The binder covers a patch of a RelA/SpoT domain-containing protein from Pseudomonadota, where several strands lie bordered by loops and helices. Lysines, arginines and histidines share this surface with leucines and aromatic side chains.

The target sequence is: MKKKELQSILEHFDQTKHDLSIFMHGVHSWFERHEALTAPPLPIVHSVKSRLKNREHLEEKIKRKMMDGVITKDNLFSRITDLAGVRVLHLYQDQFRVINQLIRDKLYIQKDWVLYEVPKAYTWDPESRDFFESLQIPVEIKASHYTSVHYVVRPREDSPFCCEIQV

The starting binder, an 80-residue minibinder, is: QKFKLSGLSSGDEKELEKLEKALTKLIDKMEKNGDYSEESLRELADLFSMLMDAYPDDGDWEELDNKMAVKIQKVLLRAQ

Modelled complex:
Amino acid sequence: MKKKELQSILEHFDQTKHDLSIFMHGVHSWFERHEALTAPPLPIVHSVKSRLKNREHLEEKIKRKMMDGVITKDNLFSRITDLAGVRVLHLYQDQFRVINQLIRDKLYIQKDWVLYEVPKAYTWDPESRDFFESLQIPVEIKASHYTSVHYVVRPREDSPFCCEIQV
Amino acid sequence: QKFKLSGLSSGDEKELEKLEKALTKLIDKMEKNGDYSEESLRELADLFSMLMDAYPDDGDWEELDNKMAVKIQKVLLRAQ
């Protein structure tokens, strides 16, 4: 990839960051303020954190993803879906059932988000794999000790950008 | 509340080490005493959140190895 083409892609990202950030913060707030997730005595969600991918990490990911096909400013958002990330921390495995159901309701009942990719669980632990599979979530086994479920959502079907939710 | 660790220097590595030791010590204490009270679990959650915040949060997390998450998962399974 030429440096000029990479710079054009990064400038395109910079131009869309405002709208992307607005959507990301909406996703963040939805988890952080949801009454079913925050009710005492023990809230299901411990904390929510969000971020936009920085330019250095974006450059690295573009270079890695180029192995699977060309990335241009026209396909940036479809090829790299974690430009905005929201991390939802919960302590108990069983709490995931509630979080997953609320996300599914948001997608399929309320239709406030559109799913961009099939949700995918990552784990190293066979018990966690069996748990996620029991919820019909495909699992990819990782050599690292990473455990999380990734959802990639859009605010509407024709949105150019996504937010990745990590639970 | 927040740790602002911009890259990992020797100072940052020390802070991660302190958090990991504190988590390990809390886990050992909880297991020894059979203390899975809401207060102890909240303390565990707070320490783990601090540890997760100490890692760079703008990378690809599937590349991270978080051995402490393994230990915490085992404690939480016992608490259920």

Every structure and outcome here is computed, and none is measured. At the start, the binder meets the target through its second and third helices and the acidic loop between them. Each design adds mutations to the baseline, the best binder so far, and is compared with it.

Is D46S+W61L expected to enhance or reduce affinity?

Result: It is expected to reduce it, so the starting binder remains the baseline. Binder D46 originally hydrogen-bonds to target H46, and binder W61 rests against target R87 and Q166. The mutant cannot be placed reliably, so its contacts offer no explanation.

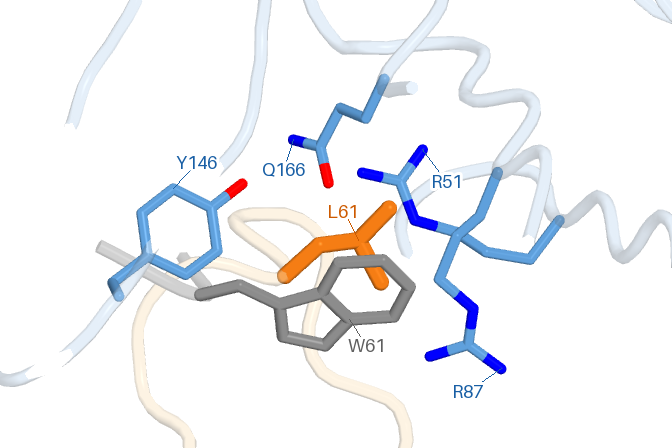
W61L near target R51, R87, Y146 and Q166, with the old side chain gray, the new one orange and target residues blue. Only one of the repeated predictions is pictured each time, with dashes for its possible hydrogen bonds; a bond that most other predictions lack is treated as absent in the text.

A colleague thinks the D57E variant binds more poorly than the baseline. Is that so?

Result: No, it is predicted to bind more strongly, and D57E is carried forward. In the binder's loop, D57 forms a salt bridge with target K49 and a backbone hydrogen bond with target R51, whereas the longer E57 has no lasting partner. The binder shifts, bringing its S49, M52 and W61 against target K49. The benefit may come from this repositioning, although some other contacts are lost.

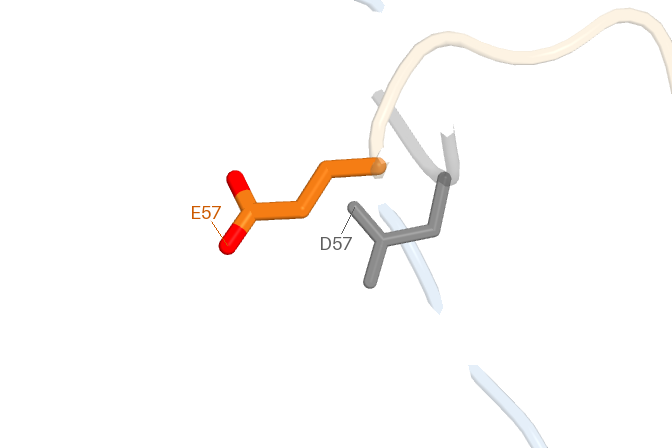
D57E, with the old binder laid onto the new pose and no target residue close enough to draw.

True or false: A45M+N66D changes binding very little?

Result: False; predicted binding improves greatly, and both mutations join the baseline. On the binder's second helix, A45 touches only target H46, while M45 also reaches target L89 and L91. A long, flexible, nonpolar side chain plausibly suits these leucines. Binder position 66, on the third helix, has no stable contact before or after, but its contribution cannot be separated out.

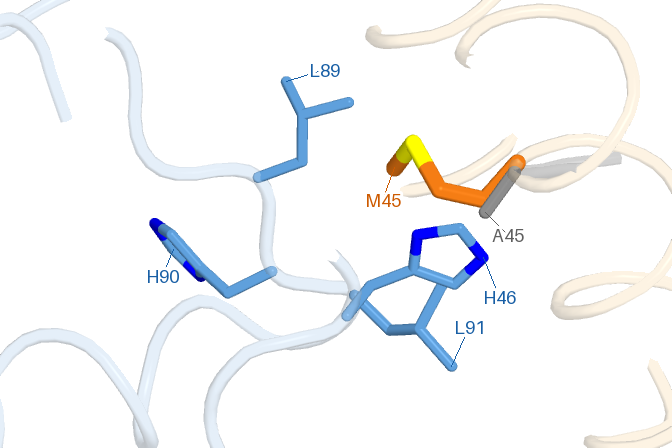
A45M beside target H46, L89, H90 and L91.

Should we worry that P56Q+G59V+L64F might wreck binding?

Result: No, modelled binding is about the same, and the baseline stays. Binder G59 gives up its backbone hydrogen bond to target R51. The new loop residues Q56 and V59 only graze target H57, and F64 on the third helix brushes target Y146. New salt bridges from binder D60 and E62 may offset the loss.

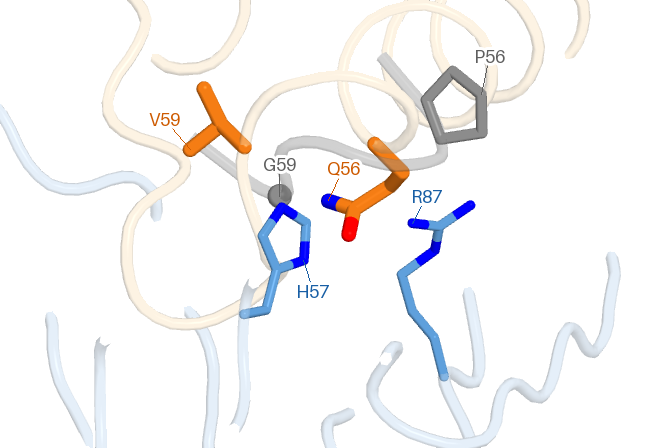
G59V and P56Q near target H57 and R87, with the old binder laid onto the new pose.

Does E38V+D46S+W61L compromise recognition of the target?

Result: Yes, predicted recognition suffers badly, and the design is set aside. Binder W61, on the third helix, lies across target K49, S50, R51, G85, V86, R87 and Q166. In the shifted mutant, L61 merely skims target Y146. Binder S46 still hydrogen-bonds to target H46 and position 38 stays peripheral, making the lost tryptophan the main suspect, though it is not isolated here.

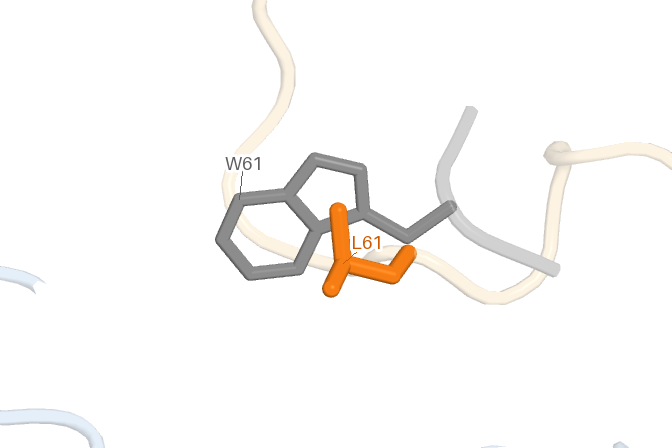
W61L, with the old binder laid onto the new pose and no target residue near enough to show.

Suppose S49H+G59R+E62I is introduced into the binder. What happens to binding?

Result: It is predicted to weaken sharply, so the baseline holds. Binder S49 hydrogen-bonds to target K49, the backbone of binder G59 bonds to target R51, and binder E62 lightly touches target R64. No dependable pose emerges for the mutant. Crowding by histidine, or a more positive binder facing a basic surface, could be responsible.

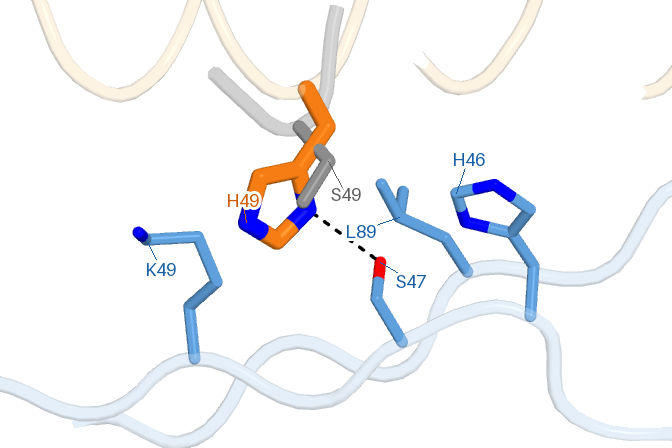
S49H beside target H46, S47, K49 and L89.

Is M52L+P56Q+G59V expected to raise or lower affinity?

Result: It is expected to raise it, and all three mutations enter the baseline. On the binder's second helix, M52 contacts target K49, R87 and L89, while L52 keeps only K49. Binder Q56 has no steady partner, and V59 trades the backbone bond to target R51 for a light touch on target H57. The gain may be indirect: binder E62 now forms salt bridges with target K61 and R64, and binder E57 makes a backbone hydrogen bond to target N54. No single mutation can take the credit.

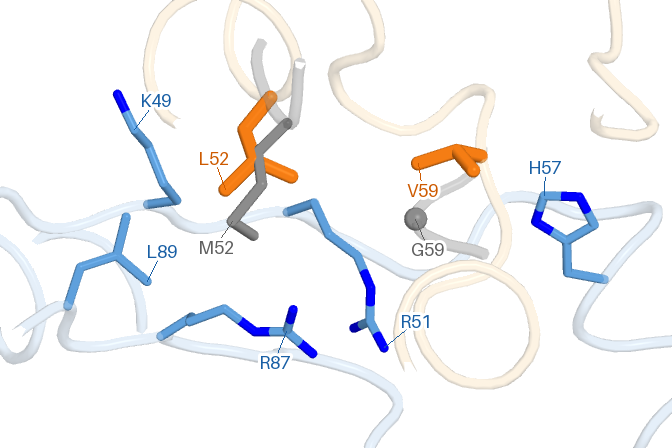
M52L and G59V with target K49, R51, H57, R87 and L89.

Is it true, as a colleague suggests, that L64F alone binds more poorly than the baseline?

Result: Yes, predicted binding is weaker, and the binder keeps L64. Either side chain only just reaches target R87, and binder D60 even gains a salt bridge to target K53, so the contacts do not explain the decline.

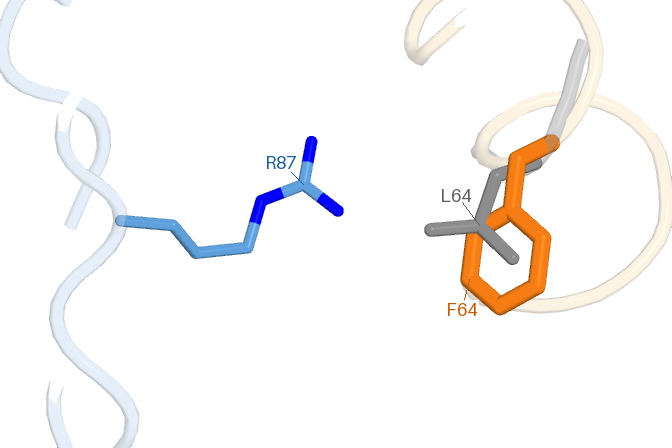
L64F next to target R87.

True or false: W61L by itself makes little difference to binding?

Result: False; computed binding deteriorates greatly, and W61 stays. Of the target strand surface that the tryptophan covers, leucine retains only R87. This design isolates the mutation, and it suggests that being hydrophobic is not enough. A broad, flat ring can lie over backbone and the long stems of lysine and arginine, which a small branched side chain cannot span.

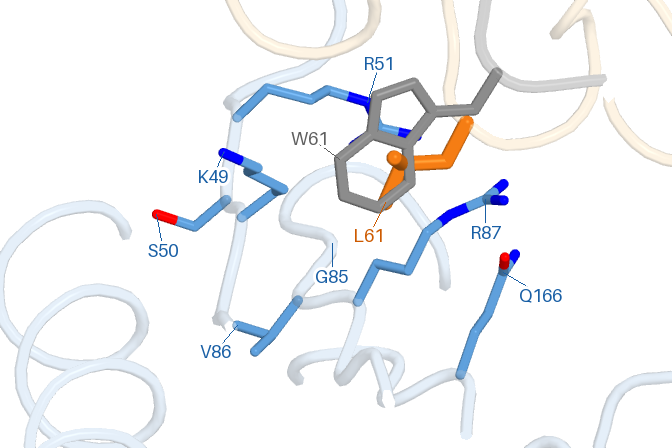
W61L among target K49, S50, R51, G85, V86, R87 and Q166.

Is there reason to fear that D46S+L76S might spoil binding?

Result: Yes, binding is predicted to worsen greatly, and neither mutation is kept. Binder S46 preserves a hydrogen bond to target H46. On the binder's third helix, L76 packs against target L91, whereas S76 hydrogen-bonds to that residue's backbone. A small polar group is probably a poor exchange for leucine-to-leucine packing, though losing the aspartate's charge may also matter.

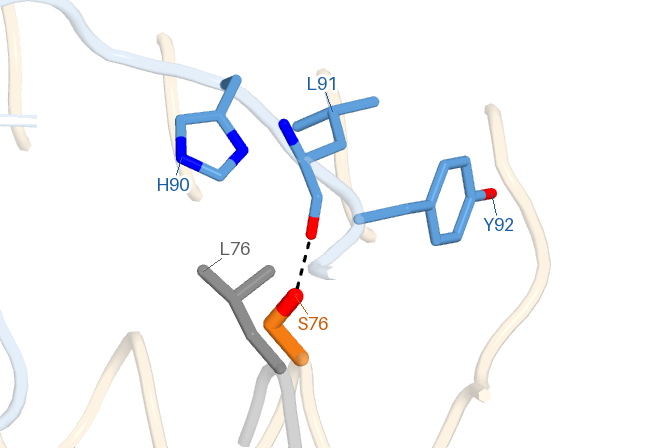
L76S beside target H90, L91 and Y92.

Does A54V+W61L+K67E impair recognition of the target?

Result: Yes, modelled recognition is much poorer, and the baseline is unchanged. Binder positions 54 and 67 make no stable target contact in either form. Binder L61 reaches target R51, G85, V86 and R87 and forms a backbone hydrogen bond with Q166, but misses K49 and S50. Even this seating appears not to replace the tryptophan.

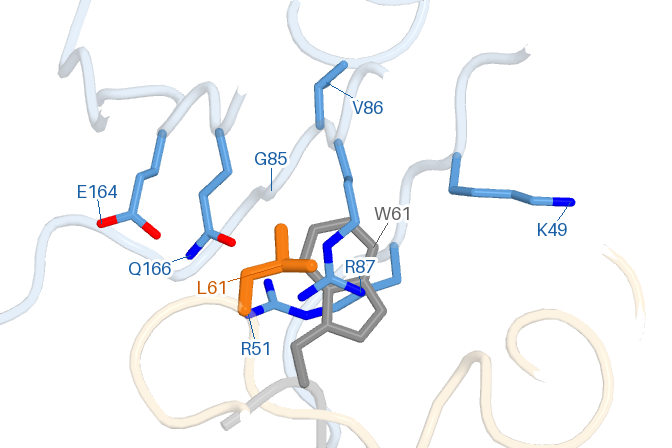
W61L with target K49, R51, G85, V86, R87, E164 and Q166.

Suppose D46S+W61L is introduced again, now into the current baseline. How does binding respond?

Result: It is expected to weaken severely, so the pair is dropped. Binder S46 holds on to target H46, but binder L61 leaves the strands for target Y146. The binder shifts, and its S49, L52 and E57 lose contacts with target K49 and N54. This fits a role for the tryptophan in anchoring the pose.

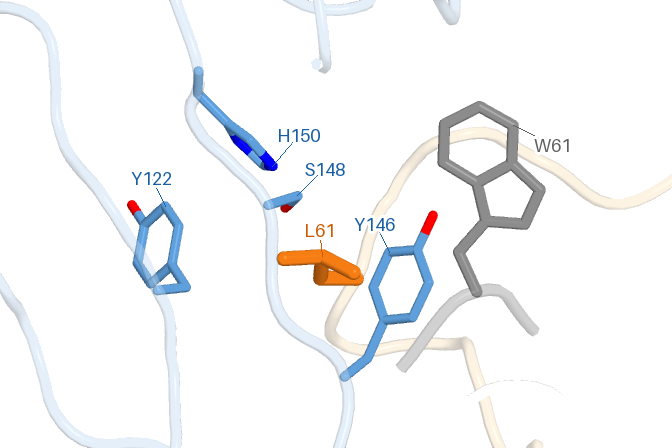
W61L near target Y122, Y146, S148 and H150, with the old binder laid onto the new pose.

Should we expect D66N+M68I to enhance affinity or reduce it?

Result: It is predicted to reduce it, and the baseline stands. Binder position 66 grazes target S144 as either residue, and position 68 has no steady partner. Elsewhere, hydrogen bonds disappear from the backbone of binder S49 to target K49 and from binder D65 to target Y146. The effect may therefore be indirect, and could stem from either mutation.

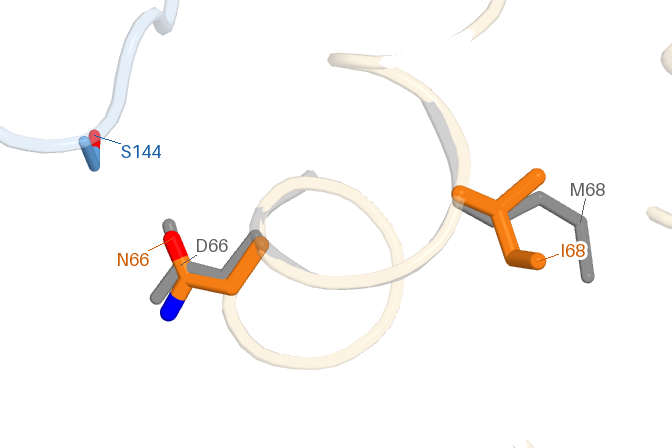
D66N and M68I with target S144.

A colleague believes the F3E+W61L variant binds less well than the baseline. Do the predictions agree?

Result: Yes, it is predicted to bind far less well and is discarded. Binder position 3, in a loop, has no lasting target contact as either residue. Binder L61 retains target R87 and Q166 but loses the rest of the tryptophan's footprint, echoing W61L alone.

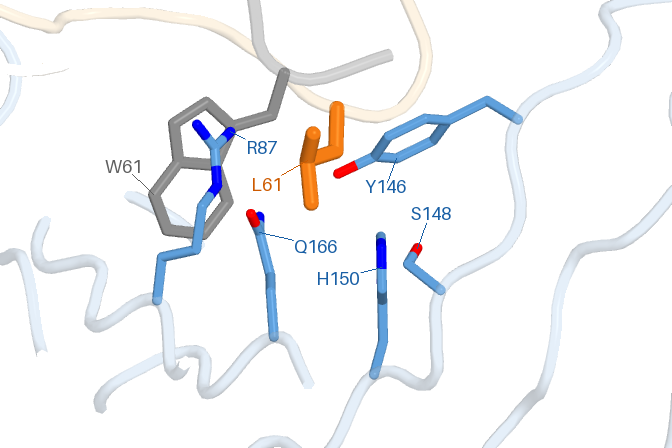
W61L near target R87, Y146, S148, H150 and Q166, with the old binder laid onto the new pose.

True or false: D65V+D66N+K67E leaves binding nearly unchanged?

Result: False; predicted binding deteriorates, and the mutations are not adopted. On the binder's third helix, D65 forms a salt bridge with target R87 and both packs against and hydrogen-bonds to target Y146. V65 does none of this. As the pose shifts, binder N66 settles against target S144 and Y146, while binder E67 finds no partner. Losing the aspartate's pairing is a plausible cause, though not an isolated one.

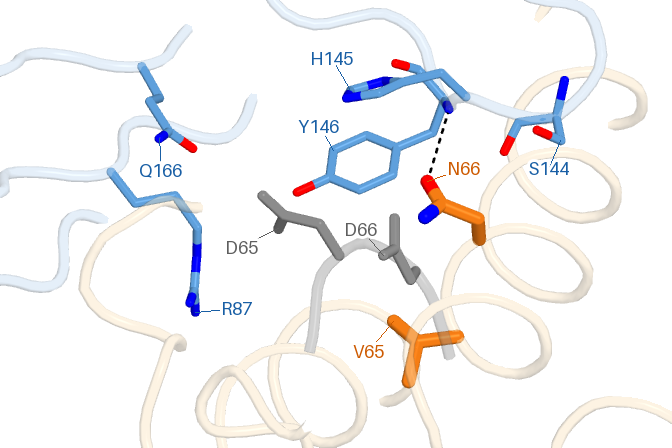
D66N and D65V with target R87, S144, H145, Y146 and Q166.

The best design overall carries A45M+M52L+P56Q+D57E+G59V+N66D. It has a confidently modelled interface and is predicted to bind far better than the starting binder.

Its sequence is: QKFKLSGLSSGDEKELEKLEKALTKLIDKMEKNGDYSEESLRELMDLFSMLLDAYQEDVDWEELDDKMAVKIQKVLLRAQ

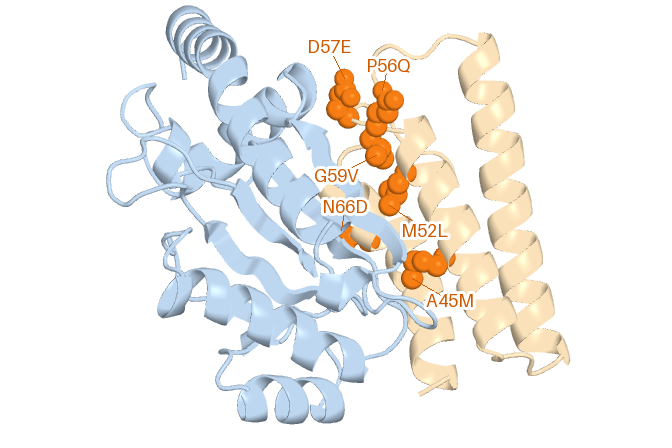
The whole final complex, with the target pale blue, the binder pale orange and side chains that differ from the start as orange spheres.

For this target, the predictions most clearly favor tryptophan at binder position 61, spread over the target's strands around K49, R51 and R87. They also favor nonpolar side chains against target L89 and L91, supplied by binder M45, F48 and L76, although none of these is tested alone.

Around that packing, the favored binder sets acidic side chains against basic ones: its D53 pairs with target K49, its E62 with target K61 and R64, and its D65 with target R87. Small polar side chains add hydrogen bonds, from binder D46 to target H46 and from binder S49 to target K49. Glutamate is preferred to aspartate at binder position 57 despite a lost salt bridge, so the whole pose is worth examining after any mutation.

The predictions argue against leucine at binder position 61 and phenylalanine at 64. More tentatively, because the evidence comes from combined mutations, they discourage making binder position 76 polar, enlarging position 49, or removing the acidic side chains at 46, 62, 65 and 66.